# Fitting a nanobody to a receiver domain

How can a binder grip a surface where acidic, basic and nonpolar side chains sit close together? Covering nonpolar atoms is favorable, but every polar group taken out of water needs a new partner. Our target, a response regulator receiver domain-containing protein from Hymenobacter, poses this problem across a helix and its neighboring loops.

Target sequence: MQLLPTVLLVDDDQTARYLAARLLRPYADRVRVLMAEDGHQALQLLAHYATELVPTLVLLDLQMPVLDGFGFLHAQLGWPPARRAAVRVVIVSSSDIPAEEQRARELGVPMLPKPLTAATLARVLHQQLGEAFQLA

Starting nanobody (VHH): QVQLVETGGGLVQPGGSLRLSCTASGFTGRISYMTWYRQAPGKQRELVAVIITSNNSINYTDSVRGRFTISRDNTKNMVYLQMNSLKPEDTAVYYCNVGSNTSWGQGTQVTVSS

Here is the predicted structure of the unmutated complex.
Amino acid sequence: MQLLPTVLLVDDDQTARYLAARLLRPYADRVRVLMAEDGHQALQLLAHYATELVPTLVLLDLQMPVLDGFGFLHAQLGWPPARRAAVRVVIVSSSDIPAEEQRARELGVPMLPKPLTAATLARVLHQQLGEAFQLA
Amino acid sequence: QVQLVETGGGLVQPGGSLRLSCTASGFTGRISYMTWYRQAPGKQRELVAVIITSNNSINYTDSVRGRFTISRDNTKNMVYLQMNSLKPEDTAVYYCNVGSNTSWGQGTQVTVSS
């Protein structure tokens, strides 16, 4: 019995979550989509599903209340290796601040600009979640 | 900081029309999208319509599709909401916002009643 891969969108912006949900609709039969409004909610959701160990892509905004994107990234460094291996993170940000770009590079986390497009989403799904997203 | 000024609200009868306007100023860099929201008393603010500035693609919440039209004037940093066939359930304070900006204007009241 195979569970679907997960895409977790983490963004406090209601419009950003809405737009991402629209882009993800063509994949409704191939991914489970989860939404979080900050890094803390994201950690709670991931903890709730931790034993599944399904491939998970986190699309992570940087500037959020409660726990920001780098706070989320710091917290995941403490996870067991199997859990860390199941979860891939891609930053999706409107920021072009060089210090944030450098910090993401130092952590080895890919970074994409907002807004997501259908083309960019398709590429990141393929790259991060593999052949299940064989797109035309 | 970003300043948002919404205008054009008012009292109309069911079936009526209103055109809302929003002026955004005080931002730096490019605005990635512009959004209209509304908030009825005792309810959470909800998305109504969004326009993406790079390609002008548009999305509406289901309850307004076919009745409301979002548009913008790039030369004036303005966004509009043409509201036709208004219903009592459209009664709310309407807000605009730009990108991920977290500050809000005062909004503009739309009241649909007989």
């Amino acid at each position: 019995m195979q569970l679907l891969p997960t895409v977790l969108l983490v963004d406090d912006d209601q419009t950003a979550r809405y737009l991402a949900a629209r882009l993800l609709r063509p994949y409704a039969d191939r991914v489970r989509v989860l939404m979080a409004e900050d890094g803390h909610q994201a950690l709670q959701l991931l903890a709730h599903y931790a034993t599944e160990l399904v491939p998970t892509l986190v699309l992570l905004d940087l500037q959020m209340p409660v726990l920001d994107g780098f706070g989320f990234l710091h917290a995941q460094l403490g996870w067991p290796p199997a859990r860390r291996a199941a979860v891939r993170v891609v930053i999706v940000s409107s920021s072009d601040i060089p210090a944030e770009e450098q910090r993401a590079r130092e952590l080895g986390v890919p970074m994409l600009p907002k807004p997501l497009t259908a083309a960019t989403l398709a590429r990141v799904l393929h790259q991060q979640l593999g052949e299940a997203f064989q797109l035309a | 900081q970003v300043q948002l000024v919404e205008t054009g609200g008012g009292l109309v009868q069911p079936g009526g029309s209103l055109r809302l306007s929003c002026t955004a100023s005080g931002f730096t860099g490019r605005i990635s999208y512009m959004t209209w929201y509304r908030q009825a008393p005792g309810k959470q603010r909800e998305l109504v319509a969004v326009i993406i500035t790079s390609n002008n693609s548009i999305n509406y919440t289901d309850s307004v599709r076919g009745r409301f039209t979002i548009s913008r004037d790039n030369t004036k940093n303005m966004v509009y909401l043409q509201m036709n066939s208004l219903k009592p359930e459209d009664t709310a304070v309407y807000y605009c916002n730009v990108g991920s900006n977290t500050s809000w204007g005062q909004g503009t009241q739309v009241t649909v009643s007989s």

All structures and outcomes here are computed predictions, untested by experiment. Numbering is sequential along each chain rather than by an antibody scheme. Every substitution is in the binder, either in its framework or in its binding loops, CDR1 to CDR3.

## 1. p.Tyr33Trp

Tyr33, in CDR1, hydrogen-bonds to target Asp13 and rests against both Asp13 and Thr15. The p.Tyr33Trp variant is predicted to bind more strongly than the starting design and becomes the best design so far.

Trp33 gives up the Asp13 contacts but covers target Thr15, Ala16, Leu19, Lys114 and Pro115. Its larger ring spans helix and loop, and the added burial likely outweighs the lost hydrogen bond.

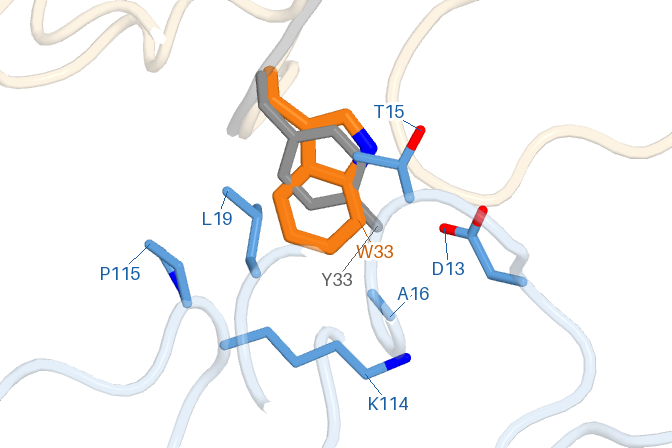
Binder p.Tyr33Trp, with the old side chain gray and the new one orange, among target Asp13, Thr15, Ala16, Leu19, Lys114 and Pro115 in blue. Here and below, any dashes link polar atoms that lie close in one sampled model; the text goes by what most predictions agree on, which may be fewer bonds.

## 2. p.Ile52Met and p.Gly99Asn

Ile52 in CDR2 leans on target Pro115, while Gly99 in CDR3 grazes target Asp13. With p.Ile52Met and p.Gly99Asn, the predicted interface is far worse than that of the best design so far, and neither is kept.

No reliable bound arrangement emerges, so there are no new contacts to interpret. Methionine is more flexible than isoleucine and asparagine needs more room than glycine; either could be responsible.

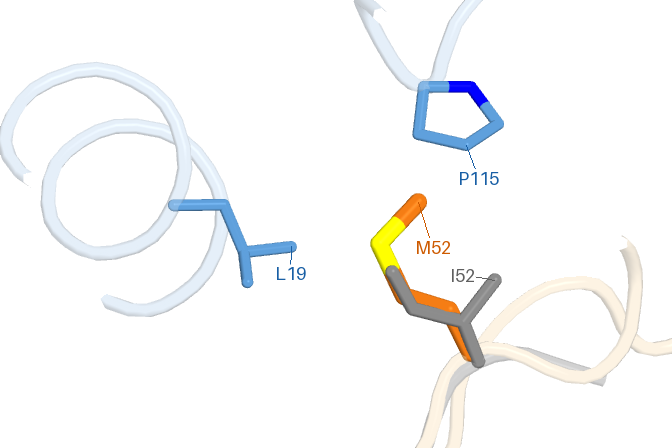
Binder p.Ile52Met, overlaid on the earlier pose, near target Leu19 and Pro115.

## 3. p.Thr35Glu and p.Asn59Lys

Thr35 in CDR1 hydrogen-bonds to target Thr15. Asn59 in CDR2 lies against target Tyr18 and Arg22, hydrogen-bonding to the arginine. Together, p.Thr35Glu and p.Asn59Lys give what is expected to be a much poorer binder, and both are dropped.

The nanobody cannot be placed with confidence. Glutamate may be too long to replace threonine's bond, and lysine may repel target Arg22.

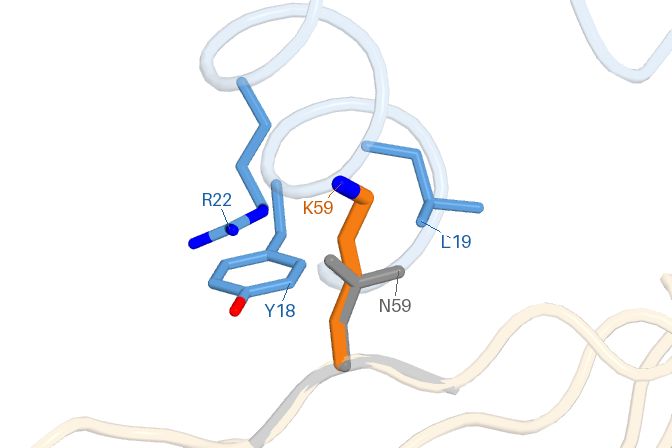
Binder p.Asn59Lys, superimposed on the earlier pose, with target Tyr18, Leu19 and Arg22.

## 4. p.Val50Leu and p.Gly99Pro

Val50 in CDR2 sits against target Thr15, and Gly99 only brushes target Asp13. Following p.Val50Leu and p.Gly99Pro, the nanobody is predicted to bind far more weakly, so the pair is set aside.

Its position on the target is uncertain. Leucine might crowd the target helix, or proline might force CDR3 into another shape.

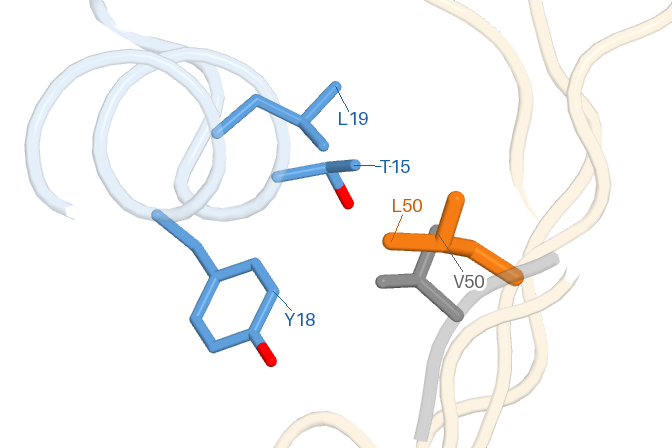
Binder p.Val50Leu beside target Thr15, Tyr18 and Leu19.

## 5. p.Trp33Arg and p.Ser100Trp

Trp33 covers the target patch around Leu19 and Pro115, and Ser100 in CDR3 touches and hydrogen-bonds to target Asp13. For modelled binding, combining p.Trp33Arg with p.Ser100Trp is severely detrimental. The best design so far stands.

There is no dependable complex to inspect. Plausibly, arginine brings charge onto a largely nonpolar patch, while tryptophan puts bulk where a small hydroxyl meets a carboxylate.

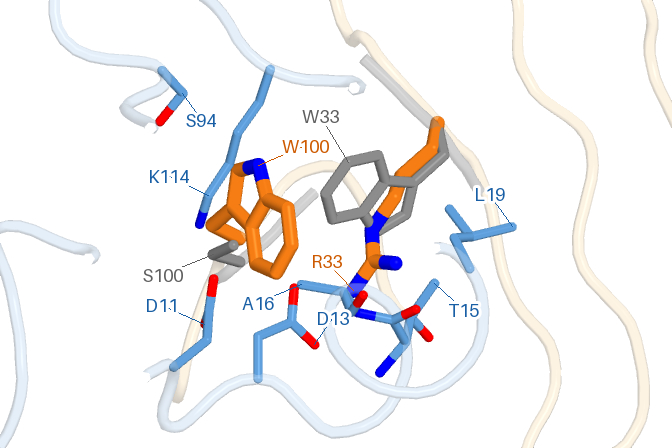
Binder p.Trp33Arg and p.Ser100Trp, laid onto the earlier pose, with target Asp13, Thr15, Leu19, Ser94 and Lys114.

## 6. p.Ser32Gln and p.Trp33Ile

Ser32 in CDR1 skims target Lys114 and Pro115, at the edge of the patch under Trp33. According to the prediction, the variant with p.Ser32Gln and p.Trp33Ile binds far worse than the best design so far, and it is discarded.

The bound geometry is unresolved. Isoleucine is nonpolar but may lack the reach of tryptophan's flat ring, although glutamine could also contribute.

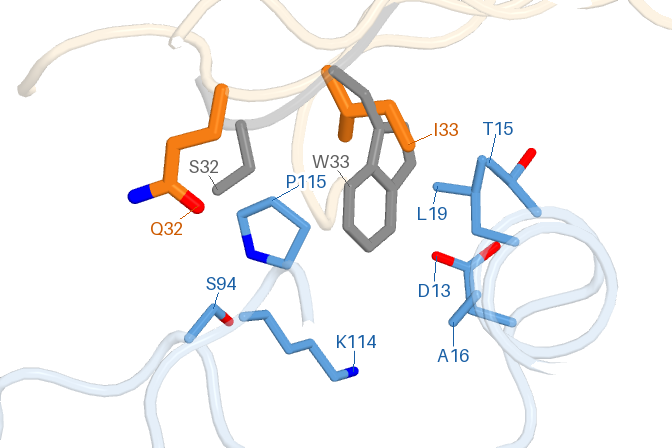
Binder p.Ser32Gln and p.Trp33Ile, overlaid on the earlier pose, among target Thr15, Leu19, Ser94, Lys114 and Pro115.

## 7. p.Asn59Lys

Now p.Asn59Lys comes alone, replacing the amide that contacts target Tyr18 and hydrogen-bonds to target Arg22. This variant is predicted to bind less strongly and is not kept.

Lys59 still touches both residues, but like-charge proximity replaces the hydrogen bond, which likely explains the loss. A new backbone hydrogen bond between binder Leu47 and target Gln14 does not compensate. Since variant 3 fares far worse, its Glu35 probably does additional harm.

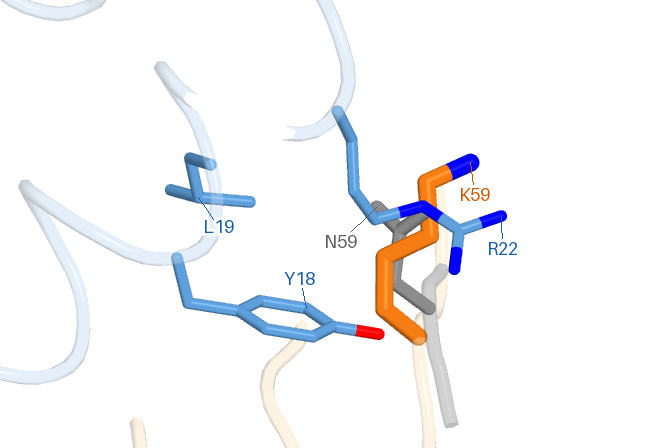
Binder p.Asn59Lys beside target Tyr18, Leu19 and Arg22.

## 8. p.Trp33Tyr and p.Gly99Asn

Here p.Trp33Tyr returns the ring spanning the target's helix and loop to tyrosine, while p.Gly99Asn enlarges the residue grazing target Asp13. The computed interface is much worse than that of the best design so far, so Trp33 and Gly99 stay.

No convincing binding mode appears. Variant 1 suggests that tyrosine carries a cost, and Asn99, shared with variant 2, is also suspect, though neither pairing separates it from its companion.

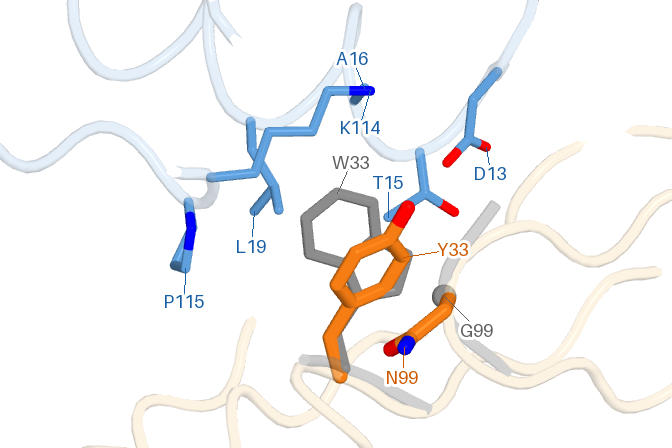
Binder p.Trp33Tyr and p.Gly99Asn, superimposed on the earlier pose, with target Asp13, Thr15, Leu19 and Pro115.

## 9. p.Ile52Tyr and p.Asn59Lys

In CDR2, Ile52 meets target Pro115 and Asn59 meets target Tyr18 and Arg22. With p.Ile52Tyr and p.Asn59Lys, we have a far poorer predicted binder, which is dropped.

Lys59 alone still allows a defined complex, whereas this pair does not. That points to Tyr52, whose ring may be too large for the space.

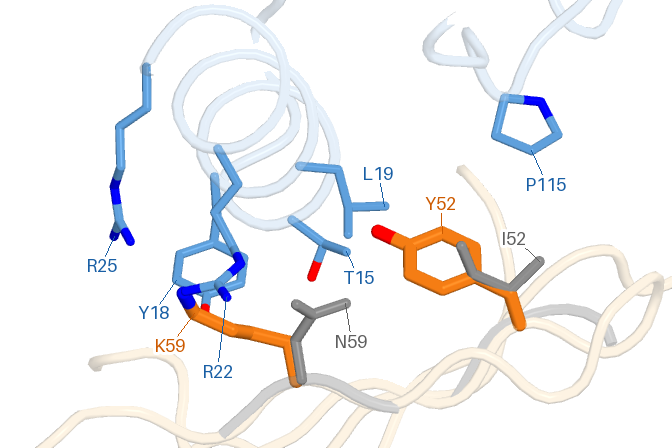
Binder p.Ile52Tyr and p.Asn59Lys, laid onto the earlier pose, near target Tyr18, Leu19, Arg22 and Pro115.

## 10. p.Trp33Lys and p.Ser100Asn

Trp33 lies across target Thr15, Ala16, Leu19, Lys114 and Pro115, and Ser100 bonds to target Asp13. Following p.Trp33Lys and p.Ser100Asn, modelled binding is far weaker, and neither is carried forward.

The placement is too uncertain to yield contacts. Lysine removes the aromatic surface and may repel target Lys114, while asparagine may not reproduce serine's bonding geometry.

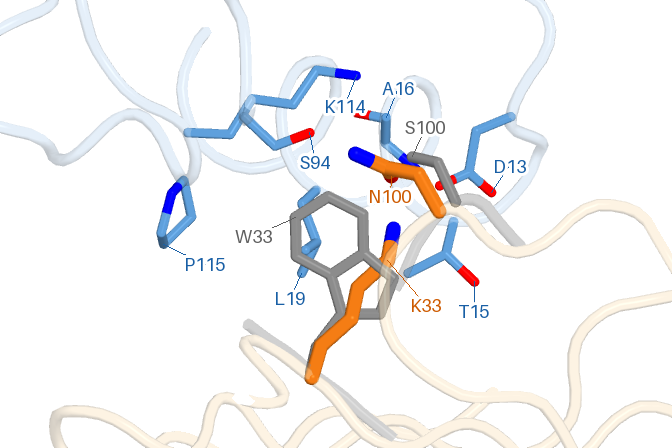
Binder p.Trp33Lys and p.Ser100Asn, overlaid on the earlier pose, with target Asp13, Leu19, Ser94, Lys114 and Pro115.

## 11. p.Ile52Trp

The single substitution p.Ile52Trp puts the largest side chain where isoleucine touches target Pro115. As far as predicted binding goes, it is strongly detrimental, and Ile52 stays.

No trustworthy complex results, and here one substitution is responsible. Together with the methionine and tyrosine variants, this suggests that position 52 suits a compact, branched side chain.

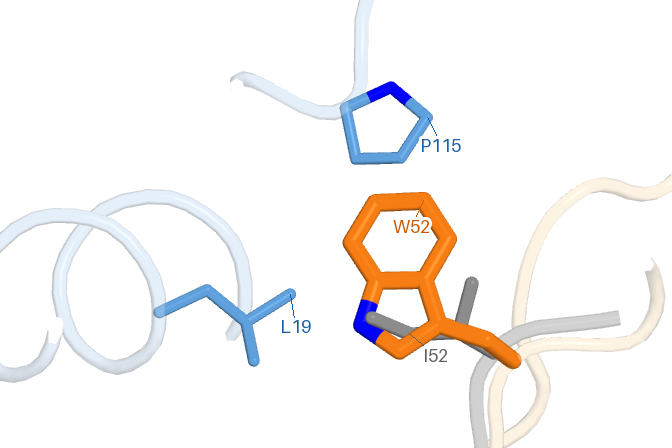
Binder p.Ile52Trp, superimposed on the earlier pose, beside target Leu19 and Pro115.

## 12. p.Ser32Gly and p.Val50Ile

Ser32 lightly contacts target Lys114 and Pro115, and Val50 rests on target Thr15. According to the prediction, the variant with p.Ser32Gly and p.Val50Ile binds worse than the best design so far, and it is set aside.

Gly32 brushes only target Pro115. Ile50 reaches target Tyr18 and Leu19 as well as Thr15, and binder Leu47 gains a backbone hydrogen bond with target Gln14. However, binder Thr35 loses its bond to target Thr15, and binder Tyr37 its packing against target Gln14. The extra methyl may shift the helix's seating, or glycine may loosen CDR1.

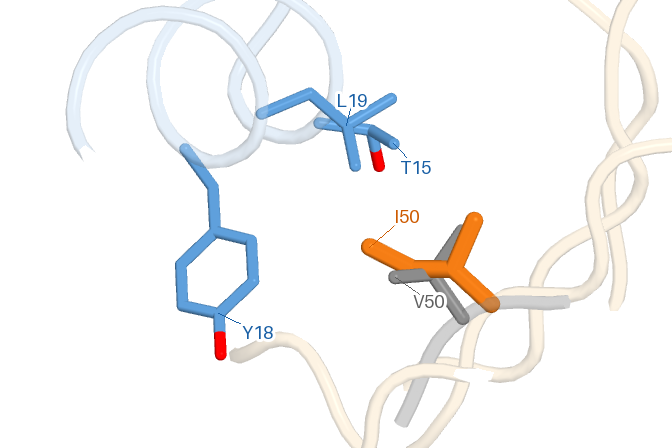
Binder p.Val50Ile with target Thr15, Tyr18 and Leu19.

## 13. p.Asn59Asp and p.Thr102Arg

Asn59 offers target Arg22 a neutral hydrogen bond, while Thr102 in CDR3 hardly reaches target Asp12. The variant with p.Asn59Asp and p.Thr102Arg is expected to bind more strongly. Both join Trp33 in the best design so far.

Asp59 keeps the packing, forms a salt bridge with target Arg22 and hydrogen-bonds to target Tyr18. Arg102 forms a salt bridge with target Asp12 and bonds to the backbone of target Gln63. Binder Arg45 also gains a backbone hydrogen bond with target Gln14. Complementary charge is the likely reason, consistent with the penalty for Lys59, but we cannot divide the credit.

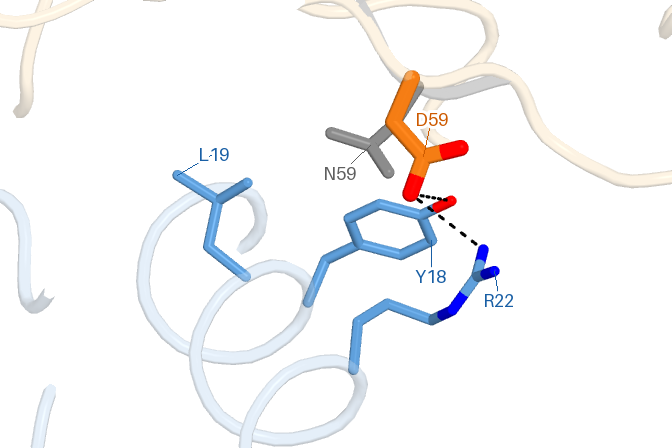
Binder p.Asn59Asp beside target Tyr18, Leu19 and Arg22.

## 14. p.Ser100Pro

Ser100 now hydrogen-bonds to target Asp13 and Lys114 and sits against the aspartate. With p.Ser100Pro, the predicted interface is worse than that of the best design so far, so serine stays.

Pro100 rests on target Ser94 instead. Binder Thr35 trades its bond to target Thr15 for simple packing, binder Tyr37 bonds to that threonine's backbone, and binder Val50 shifts from target Thr15 to Leu19. With neither a hydroxyl nor a backbone NH, proline probably leaves target Asp13 short of a donor.

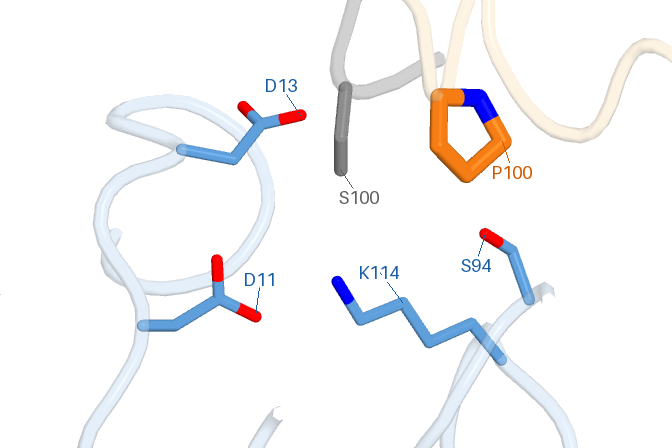
Binder p.Ser100Pro among target Asp11, Asp13, Ser94 and Lys114.

## 15. p.Trp33Tyr and p.Arg102Thr

Trp33 reaches across to target Lys114 and Pro115, and Arg102 engages target Asp12 and Gln63. Restoring the starting residues with p.Trp33Tyr and p.Arg102Thr gives a poorer predicted binder, and neither reversion is kept.

Tyr33 hydrogen-bonds to target Asp13 and touches Asp13, Thr15 and Leu19, but misses the target's Ala16, Lys114 and Pro115. Thr102 merely grazes target Asp12. Both the reduced coverage and the lost salt bridge may matter.

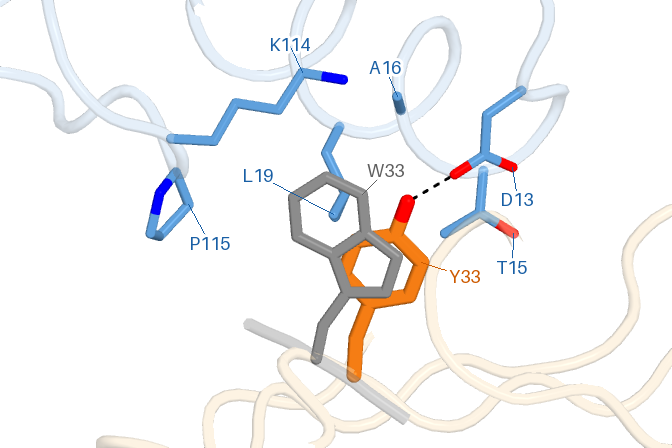
Binder p.Trp33Tyr with target Asp13, Thr15, Ala16, Leu19, Lys114 and Pro115.

## 16. p.Ser54Gly

Ser54 in CDR2 makes no lasting contact with the target. Following p.Ser54Gly, the nanobody is predicted to bind about as strongly as before, and the best design so far keeps serine.

Gly54 finds no steady partner either, which probably explains the indifference.

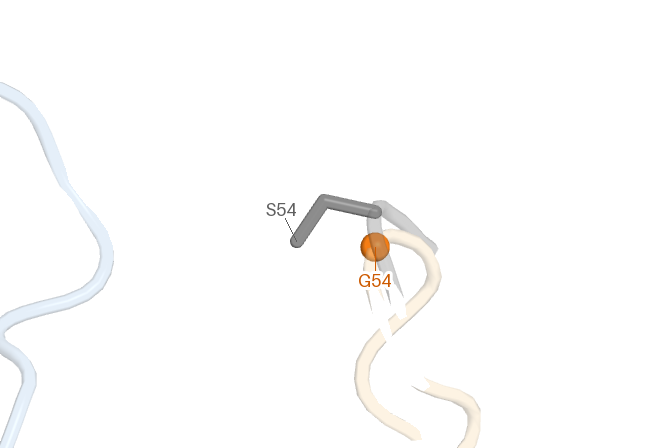
Binder p.Ser54Gly, with no target residue near enough to draw.

## 17. p.Ser32Ile and p.Gly99Ser

Ser32 skims target Ser94, Lys114 and Pro115, and Gly99 skims target Asp13. For computed binding, p.Ser32Ile with p.Gly99Ser is beneficial, and both enter the best design so far.

Ile32 settles against all three target loop residues, while Ser99 still only grazes target Asp13. Binder Trp33 gains packing and a hydrogen bond with that aspartate. Binder Ser100 now makes a backbone bond with it, giving up its earlier contacts with target Asp13 and Lys114. Fuller packing by isoleucine is a plausible cause, but Ser99 may help by adjusting CDR3, and neither is tested alone.

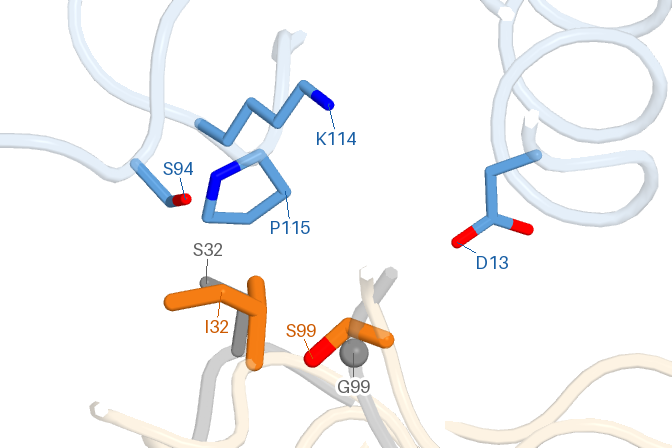
Binder p.Ser32Ile and p.Gly99Ser near target Asp13, Ser94, Lys114 and Pro115.

## 18. p.Ile32Glu and p.Thr35Leu

Ile32 lies against target Ser94, Lys114 and Pro115, and Thr35 hydrogen-bonds to target Thr15. According to the prediction, the variant with p.Ile32Glu and p.Thr35Leu binds far worse, and it is discarded.

No reliable arrangement is found. Leucine's side chain cannot hydrogen-bond, and burying glutamate may cost more than nearby target Lys114 repays.

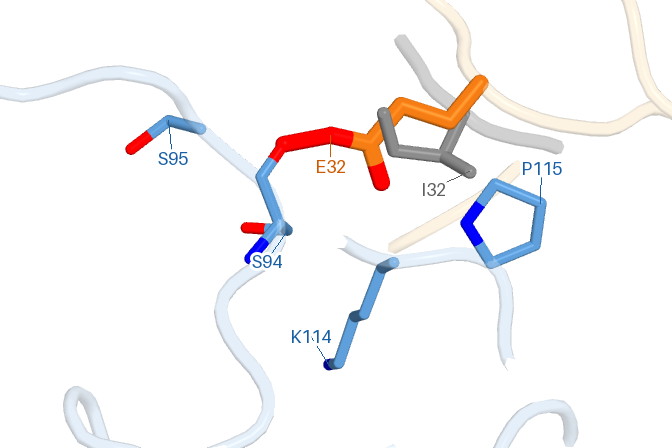
Binder p.Ile32Glu beside target Ser94, Ser95, Lys114 and Pro115.

## What this target wants from a binder

The best design overall is variant 17, carrying p.Ser32Ile, p.Tyr33Trp, p.Asn59Asp, p.Gly99Ser and p.Thr102Arg. Its interface is confidently modelled, and it is predicted to bind far better than the starting design.

Final sequence: QVQLVETGGGLVQPGGSLRLSCTASGFTGRIIWMTWYRQAPGKQRELVAVIITSNNSIDYTDSVRGRFTISRDNTKNMVYLQMNSLKPEDTAVYYCNVSSNRSWGQGTQVTVSS

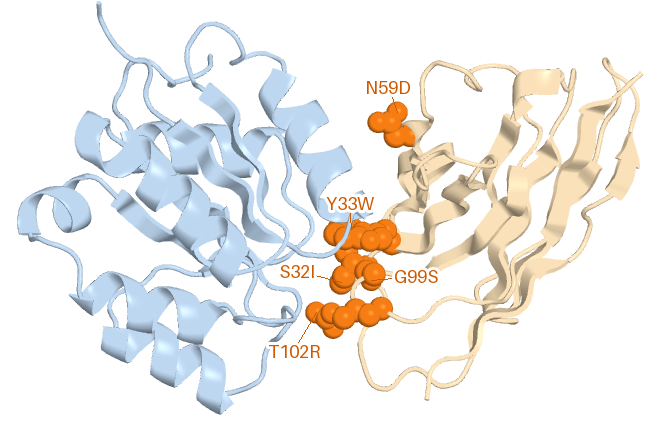
The whole final complex, with the target pale blue, the binder pale orange and side chains that differ from the start as orange spheres.

The predictions favor broad nonpolar coverage from CDR1: tryptophan at binder position 33, spanning target Thr15, Ala16, Leu19 and Pro115, and isoleucine at 32 against the adjoining loops. On the flanks they favor complementary charges, with aspartate at 59 facing target Arg22 and arginine at 102 facing target Asp12. Of these gains, only tryptophan's is shown in isolation.

Small polar residues are favored at binder positions 35 and 100, preserving hydrogen bonds to target Thr15 and Asp13. Compact side chains appear to suit 50, 52 and 99. The binder's framework residues Tyr37, Arg45, Leu47 and Tyr60 also hold the target helix, though no alternatives are tried there.

The predictions argue most directly against lysine at binder position 59, large aromatic rings at 52 and proline at 100. Paired substitutions add more tentative warnings against replacing Trp33 or Thr35, enlarging Val50, or putting asparagine or proline at 99.